Researcher: An arginine on one strand of the target meets the starting nanobody through both its charged side chain and its backbone. The target is a NUDIX hydrolase from Candidatus Woesebacteria.

Target sequence: MDFYDLPKGKALLVSQKALIKKQSRLLVLKNTTDNPQWELPGGLLEMGEDMESGLKREVKEETGIEISVEKLVATWDYWLESFRFKDNKVLDVRVIGLAYFCSKTGGKIKLSHEHSQYKWTTKRELLNLNLALNSKIAIKAYINNKF

Starting nanobody: QVQLQESGGGLVQAGGSLRLSCAASGNDFSTNDFGWYRQAPGKERELVASITSGGRTNYADSVKGRFTISRDNAKNTVYLQMNSLKPEDTAVYYCAAIEYVQRGSSSGDGRESIYWGQGTQVTVSS

Backbone model:
Amino acid sequence: MDFYDLPKGKALLVSQKALIKKQSRLLVLKNTTDNPQWELPGGLLEMGEDMESGLKREVKEETGIEISVEKLVATWDYWLESFRFKDNKVLDVRVIGLAYFCSKTGGKIKLSHEHSQYKWTTKRELLNLNLALNSKIAIKAYINNKF
Amino acid sequence: QVQLQESGGGLVQAGGSLRLSCAASGNDFSTNDFGWYRQAPGKERELVASITSGGRTNYADSVKGRFTISRDNAKNTVYLQMNSLKPEDTAVYYCAAIEYVQRGSSSGDGRESIYWGQGTQVTVSS
């Protein structure tokens, strides 16, 4: 493989998740898919943004709130075969995940069309939620206290 | 949207074998991952075996060496060959189809969508 070429049919993605704290609770969002799951606020880093600005943008878009991005508390990676992008392109993807502790600094929660519910939940309650894959990994790292 | 129909369950004596089949209908079989899950009374549904769209397999420790998952893309069918069955393998077995889809905005994260079959009972007598 040439150093400058990506493998055909593959992509590298950076996913960022916010562990937004309020006292001893975390903000989780319920998505609006046909098989709804709970997830952390966040999303994919875009090519033109730095990591902090990207995470703030995603949180603002999804929840309407403003945050300070504090400590990186988890990293993970995995492969997904046959990942379907919004333009219906299907690629195998390598995902690099980053989770940060964050604090709310402003705004009031106003969910986008992507989410139907939110809640401030405890570590114990997190174990009982139907969690989306990327958020499940980040939350397990948080619960296990691996800082 | 995929629909899944399991078959091949039943009663078998310990040490015996069964082959479960999962017929999938709908589009996108070749791009889906599939899994076999099981749920015994009073227990959580657990992954038993999975197979990716590319054919890579994974197994729960409790079934390694005894169970084999496979797929036939020409027949849109997933199989679970279960050998050396034990009473603790008794459960309802579910086929699951899994796809990973970008949701939300153009920078939205991927989310798994899981589609379940109705389940088939496997009972292993001692």

Modeller: That is Arg84, numbering each chain sequentially rather than by an antibody scheme. Every structure and binding effect here is computed, not measured. Substitutions are always in the binder, and each round is compared with the best design so far, the reference.

Researcher: The first round combines Ser106Gly, Ser107Asp and Glu112Asp in CDR3. Ser107 hydrogen-bonds to target Leu44, Glu46, Arg57 and Glu58, while the other two make only glancing contact. Any binding benefit?

Modeller: None, the set is a predicted liability, with no reliable pose. Aspartate may be repelled by those glutamates, but the three effects can't be separated.

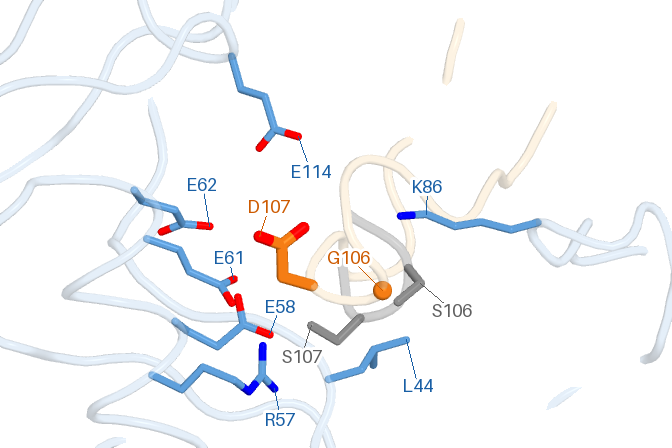
Ser107Asp and Ser106Gly near target Leu44, Arg57 and Glu58, with old side chains gray, new ones orange and target residues blue. The close-ups each come from a single predicted structure, whose polar contacts are dashed; the text counts only contacts that most of the models share.

Researcher: Take Gly54Arg in CDR2, with Gln102Trp and Ser105Pro in CDR3. The backbones of Gly54 and Ser105 bond to target Glu81 and Glu114, respectively. Gln102 lies against target Phe83, Phe85 and Lys86 and pairs backbones with Arg84. Does binding improve?

Modeller: No, predicted binding declines, and the placement is uncertain. Tryptophan might crowd the site, or proline, lacking an amide hydrogen, might disrupt the loop's bonding.

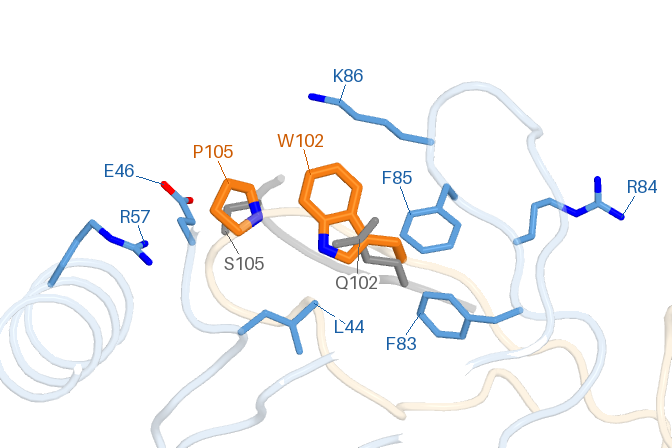
Gln102Trp and Ser105Pro with target Phe83, Arg84, Phe85 and Lys86.

Researcher: CDR3's Asp109 forms a salt bridge with target Lys17, bonds to Ser15 and Asn134, and rests on Gly43. Is Asp109Tyr an upgrade?

Modeller: No, a predicted downgrade, without a dependable pose. This polar spot probably favors a compact carboxylate over a neutral ring.

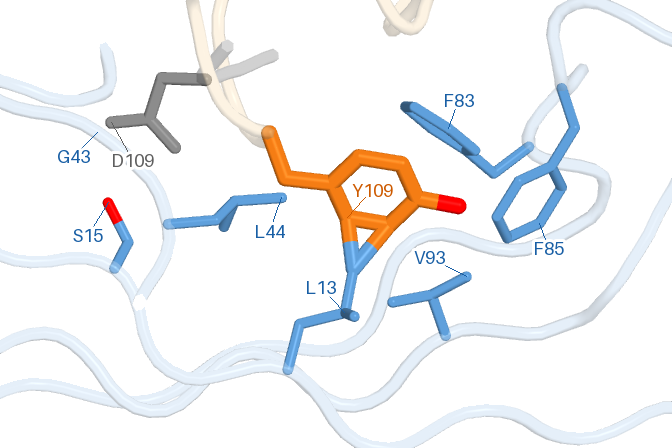
Asp109Tyr with target Ser15, Gly43 and Leu44.

Researcher: Glu112 only grazes target Gln37 and Leu133. Is anything gained from Glu112Ile?

Modeller: Nothing, it is expected to hurt, and no convincing pose emerges. Such faint contacts don't explain the loss.

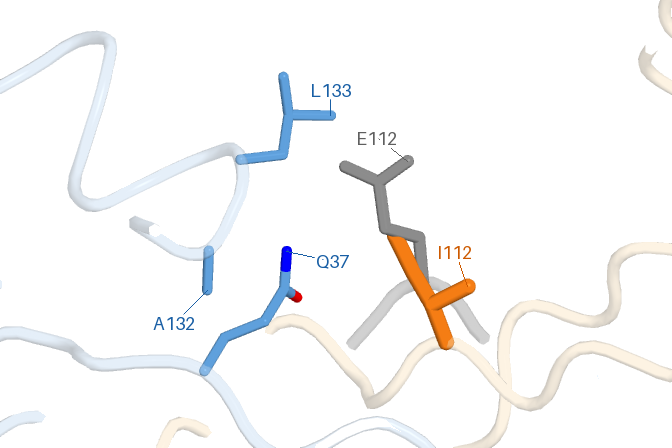
Glu112Ile beside target Gln37, Ala132 and Leu133.

Researcher: Consider Tyr100Trp, Gln102Glu and Ser113Ala in CDR3. Tyr100 rests on target Leu80 and, like Gln102, pairs backbones with Arg84. Ser113 has no steady partner. How does this compare with the reference?

Modeller: Computed binding declines, with no trustworthy pose. A charge at binder position 102 may sit badly against the target's phenylalanines, though no substitution is isolated.

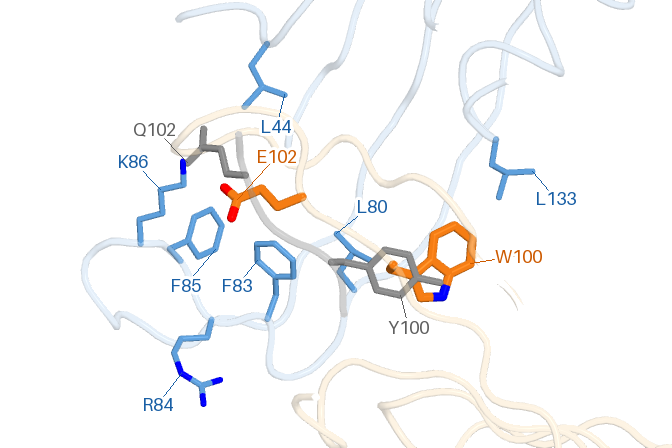
Gln102Glu and Tyr100Trp with target Leu80, Phe83, Arg84 and Phe85.

Researcher: Is Ser105Pro with Glu112Arg an upgrade? Ser105 has that backbone bond to target Glu114, and Glu112 its light contacts.

Modeller: No, a modelled downgrade, with the pose unresolved. Both positions feature in earlier losses, so either could be responsible.

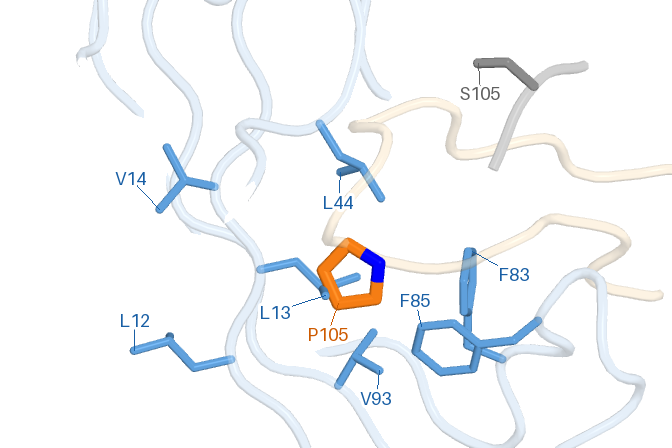
Ser105Pro, laid onto the earlier design's pose, with target Leu44, Phe83 and Phe85.

Researcher: Gly54 offers only its backbone bond to target Glu81. Any benefit from Gly54His?

Modeller: Yes, a large predicted benefit, making this the reference. His54 keeps that bond, settles against target Glu81 and Asp92, and hydrogen-bonds to Asp92. A ring that can donate a hydrogen bond plausibly suits this acidic patch. Binder Thr31 also gains contact with target Val90, while binder Glu99 loses its salt bridge to Arg84.

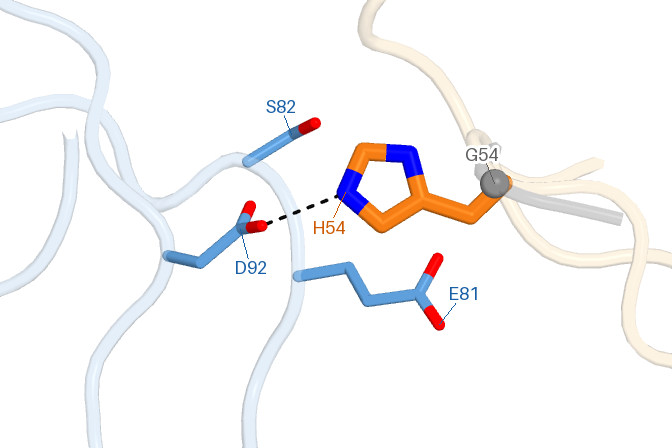
Gly54His with target Glu81, Ser82 and Asp92.

Researcher: What about Ser53Thr, Tyr100Ser and Gly104Ser? CDR2's Ser53 bonds to target Glu81 and Ser82, Tyr100 now covers target Leu80 and Leu133, and Gly104's backbone bonds to target Lys86 and Glu114. Does binding improve?

Modeller: No, predicted binding falls sharply, leaving no credible pose. Removing the ring from the leucines is one possible cause, and restricting the flexible glycine is another.

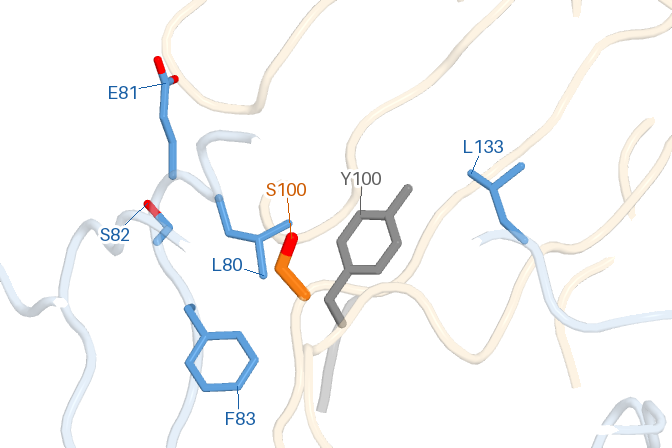
Tyr100Ser with target Leu80, Phe83 and Leu133.

Researcher: Tyr100Asn, Gly108Leu and Asp109Asn come together. Tyr100 covers the target's leucines, Gly108 brushes target Leu44 and Glu58, and Asp109 bridges to target Lys17. An upgrade?

Modeller: No, a large predicted downgrade, and the pose shifts. Leu108 finds target Leu13, Leu44 and Phe83. Asn100 keeps the Arg84 pairing and reaches target Glu81 and Phe83, but leaves Leu80 and Leu133, while Asn109 only skims target Glu39. The new contacts apparently can't replace the lost ring and charge.

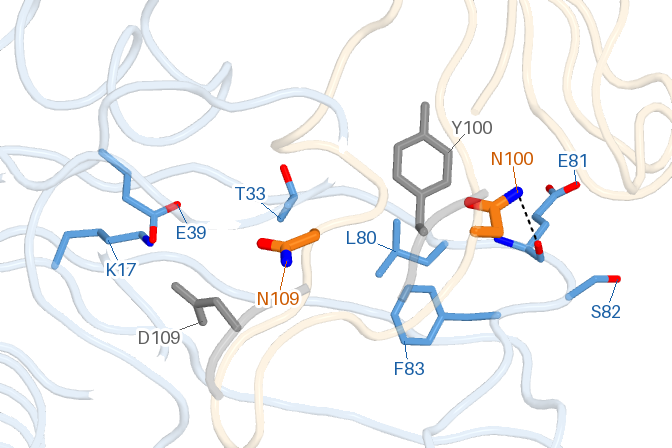
Tyr100Asn and Asp109Asn with target Lys17, Glu39, Leu80 and Phe83.

Researcher: CDR3's Val101 lightly touches target Phe83 and Arg84. Any benefit from Val101Tyr?

Modeller: No benefit and no harm is predicted, so the reference stays. Tyrosine adds only a glancing contact with target Thr33, and binder Gly104 loses its bond to target Glu114. This side chain seems peripheral.

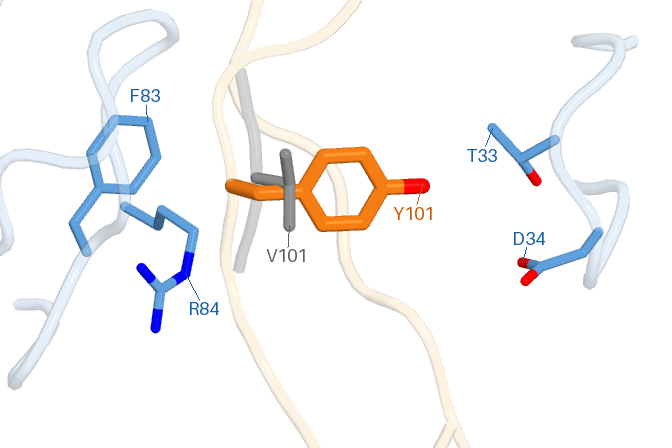
Val101Tyr near target Thr33, Asp34, Phe83 and Arg84.

Researcher: Try Tyr100Trp with Arg103Phe. Tyr100 sits on the two leucines, while Arg103 scarcely reaches target Thr33, Lys86 and Glu114. Does this bind better than the reference?

Modeller: Yes, predicted binding improves, and both carry forward. Trp100 keeps its predecessor's contacts and adds target Phe83, while Phe103 lies against target Thr33 and Glu114. Binder Glu99 regains its salt bridge, though a few contacts elsewhere lapse. The rings probably bury more surface, but neither earns credit alone. Tryptophan's earlier loss came with different companions and before His54.

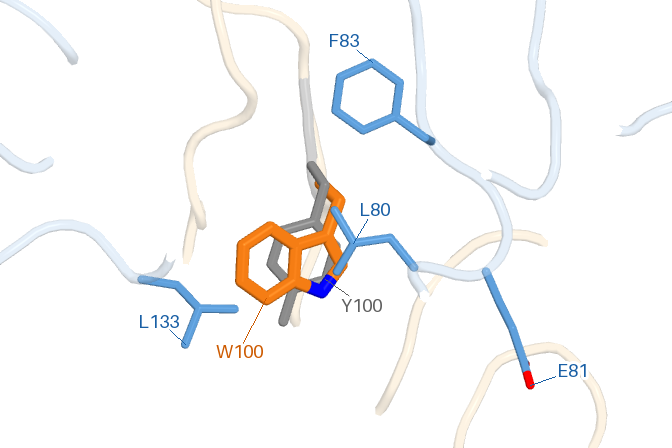
Tyr100Trp with target Leu80, Phe83 and Leu133.

Researcher: Is the set Arg56Leu, Phe103Arg and Ser113Leu an upgrade? CDR2's Arg56 bridges to target Glu81, Phe103 has the packing just described, and Ser113 grazes target Asp34.

Modeller: No, a computed downgrade. Leu56 and Arg103 barely reach their partners, although Leu113 meets target Thr33 and two hydrogen bonds appear elsewhere. Losing the salt bridge, the ring or both likely outweighs those gains.

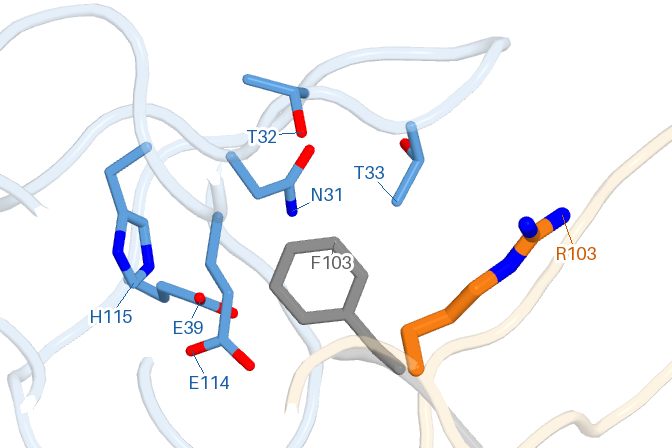
Phe103Arg with target Thr32, Thr33 and Glu114.

Researcher: Asp28Lys and Thr31Glu in CDR1 accompany Val101Tyr. Asp28 bridges to target Arg84, Thr31 now leans on target Ser82, and Val101 remains marginal. Any benefit?

Modeller: Yes, a predicted benefit, and all three enter the reference. Glu31 takes over the salt bridge to Arg84 and contacts target Val90. Lys28 lies against Arg84 despite their like charges, and Tyr101 still touches only lightly. The acid may be better placed at position 31, but that is an inference from a combined change.

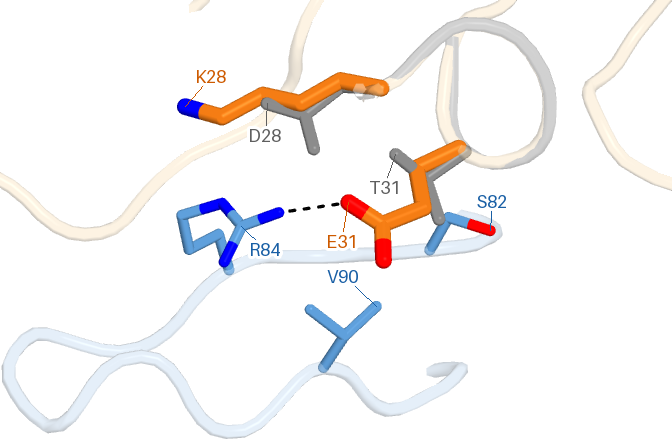
Thr31Glu and Asp28Lys with target Ser82, Arg84 and Val90.

Researcher: CDR1's Ser30 just brushes target Ser82. Does Ser30His improve binding?

Modeller: No, modelled binding is on a par, so serine stays. Histidine makes the same faint contact, suggesting this position lies at the interface's edge.

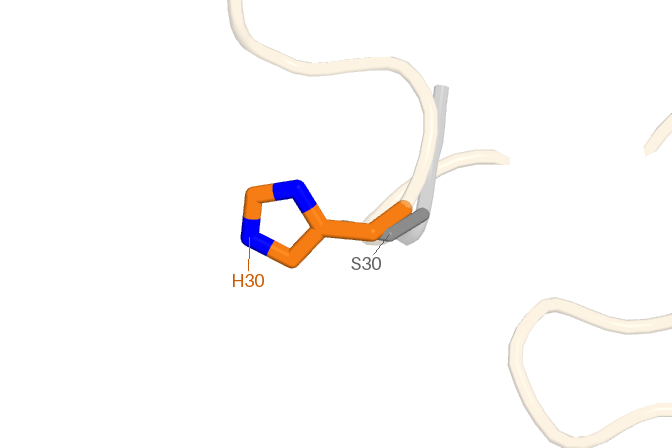
Ser30His, with no target residue close enough to be drawn.

Researcher: Is Tyr101Val with Phe103Tyr an upgrade? Tyr101 skims target Thr33, Asp34, Phe83 and Arg84, while Phe103 rests on target Thr32, Thr33 and Glu114.

Modeller: No, a predicted downgrade. Val101 retains only its light contacts with Phe83 and Arg84, while Tyr103 hydrogen-bonds to Thr32 and still packs on Thr33 and Glu114. Those bonds may not repay removing water from the hydroxyl. Position 101 seemed indifferent earlier, but the contacts don't settle the cause.

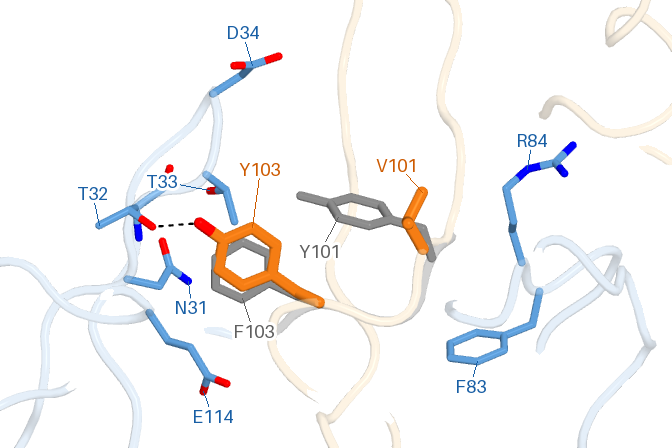
Phe103Tyr and Tyr101Val with target Thr32, Thr33, Phe83 and Glu114.

Researcher: Which design is best overall?

Modeller: The one carrying Asp28Lys, Thr31Glu, Gly54His, Tyr100Trp, Val101Tyr and Arg103Phe. It is predicted to bind far better than the start, with moderate confidence in its interface.

Final sequence: QVQLQESGGGLVQAGGSLRLSCAASGNKFSENDFGWYRQAPGKERELVASITSHGRTNYADSVKGRFTISRDNAKNTVYLQMNSLKPEDTAVYYCAAIEWYQFGSSSGDGRESIYWGQGTQVTVSS

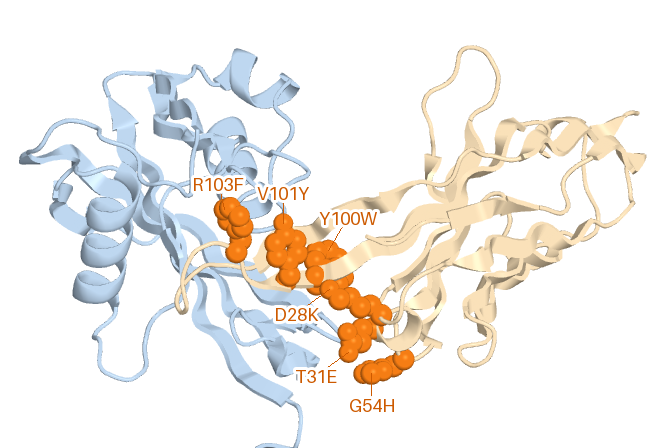
The whole final complex, with the target pale blue, the binder pale orange and side chains that differ from the start as orange spheres.

Researcher: What does this target want from a binder?

Modeller: The predictions favor acids at binder positions 31 and 99 around target Arg84, with Trp100 and Gln102 pairing with its backbone. The acidic patch at target Glu81 and Asp92 suits hydrogen-bond donors and positive charge: Thr52, Ser53, Arg56 and especially His54, the only substitution predicted to help by itself.

They also favor a large aromatic at binder position 100, over target Leu80, Phe83 and Leu133, and phenylalanine at 103, against target Thr33 and Glu114. Further along CDR3, the best design keeps small, polar Ser107 by target Arg57 and Glu58, Asp109 against target Lys17, and Arg111 against target Glu39.

The predictions argue against replacing binder Asp109 or Glu112 and, on evidence from combined changes only, against small polar residues at 100, proline at 105 or losing Arg56. Positions 30 and 101 appear to offer little.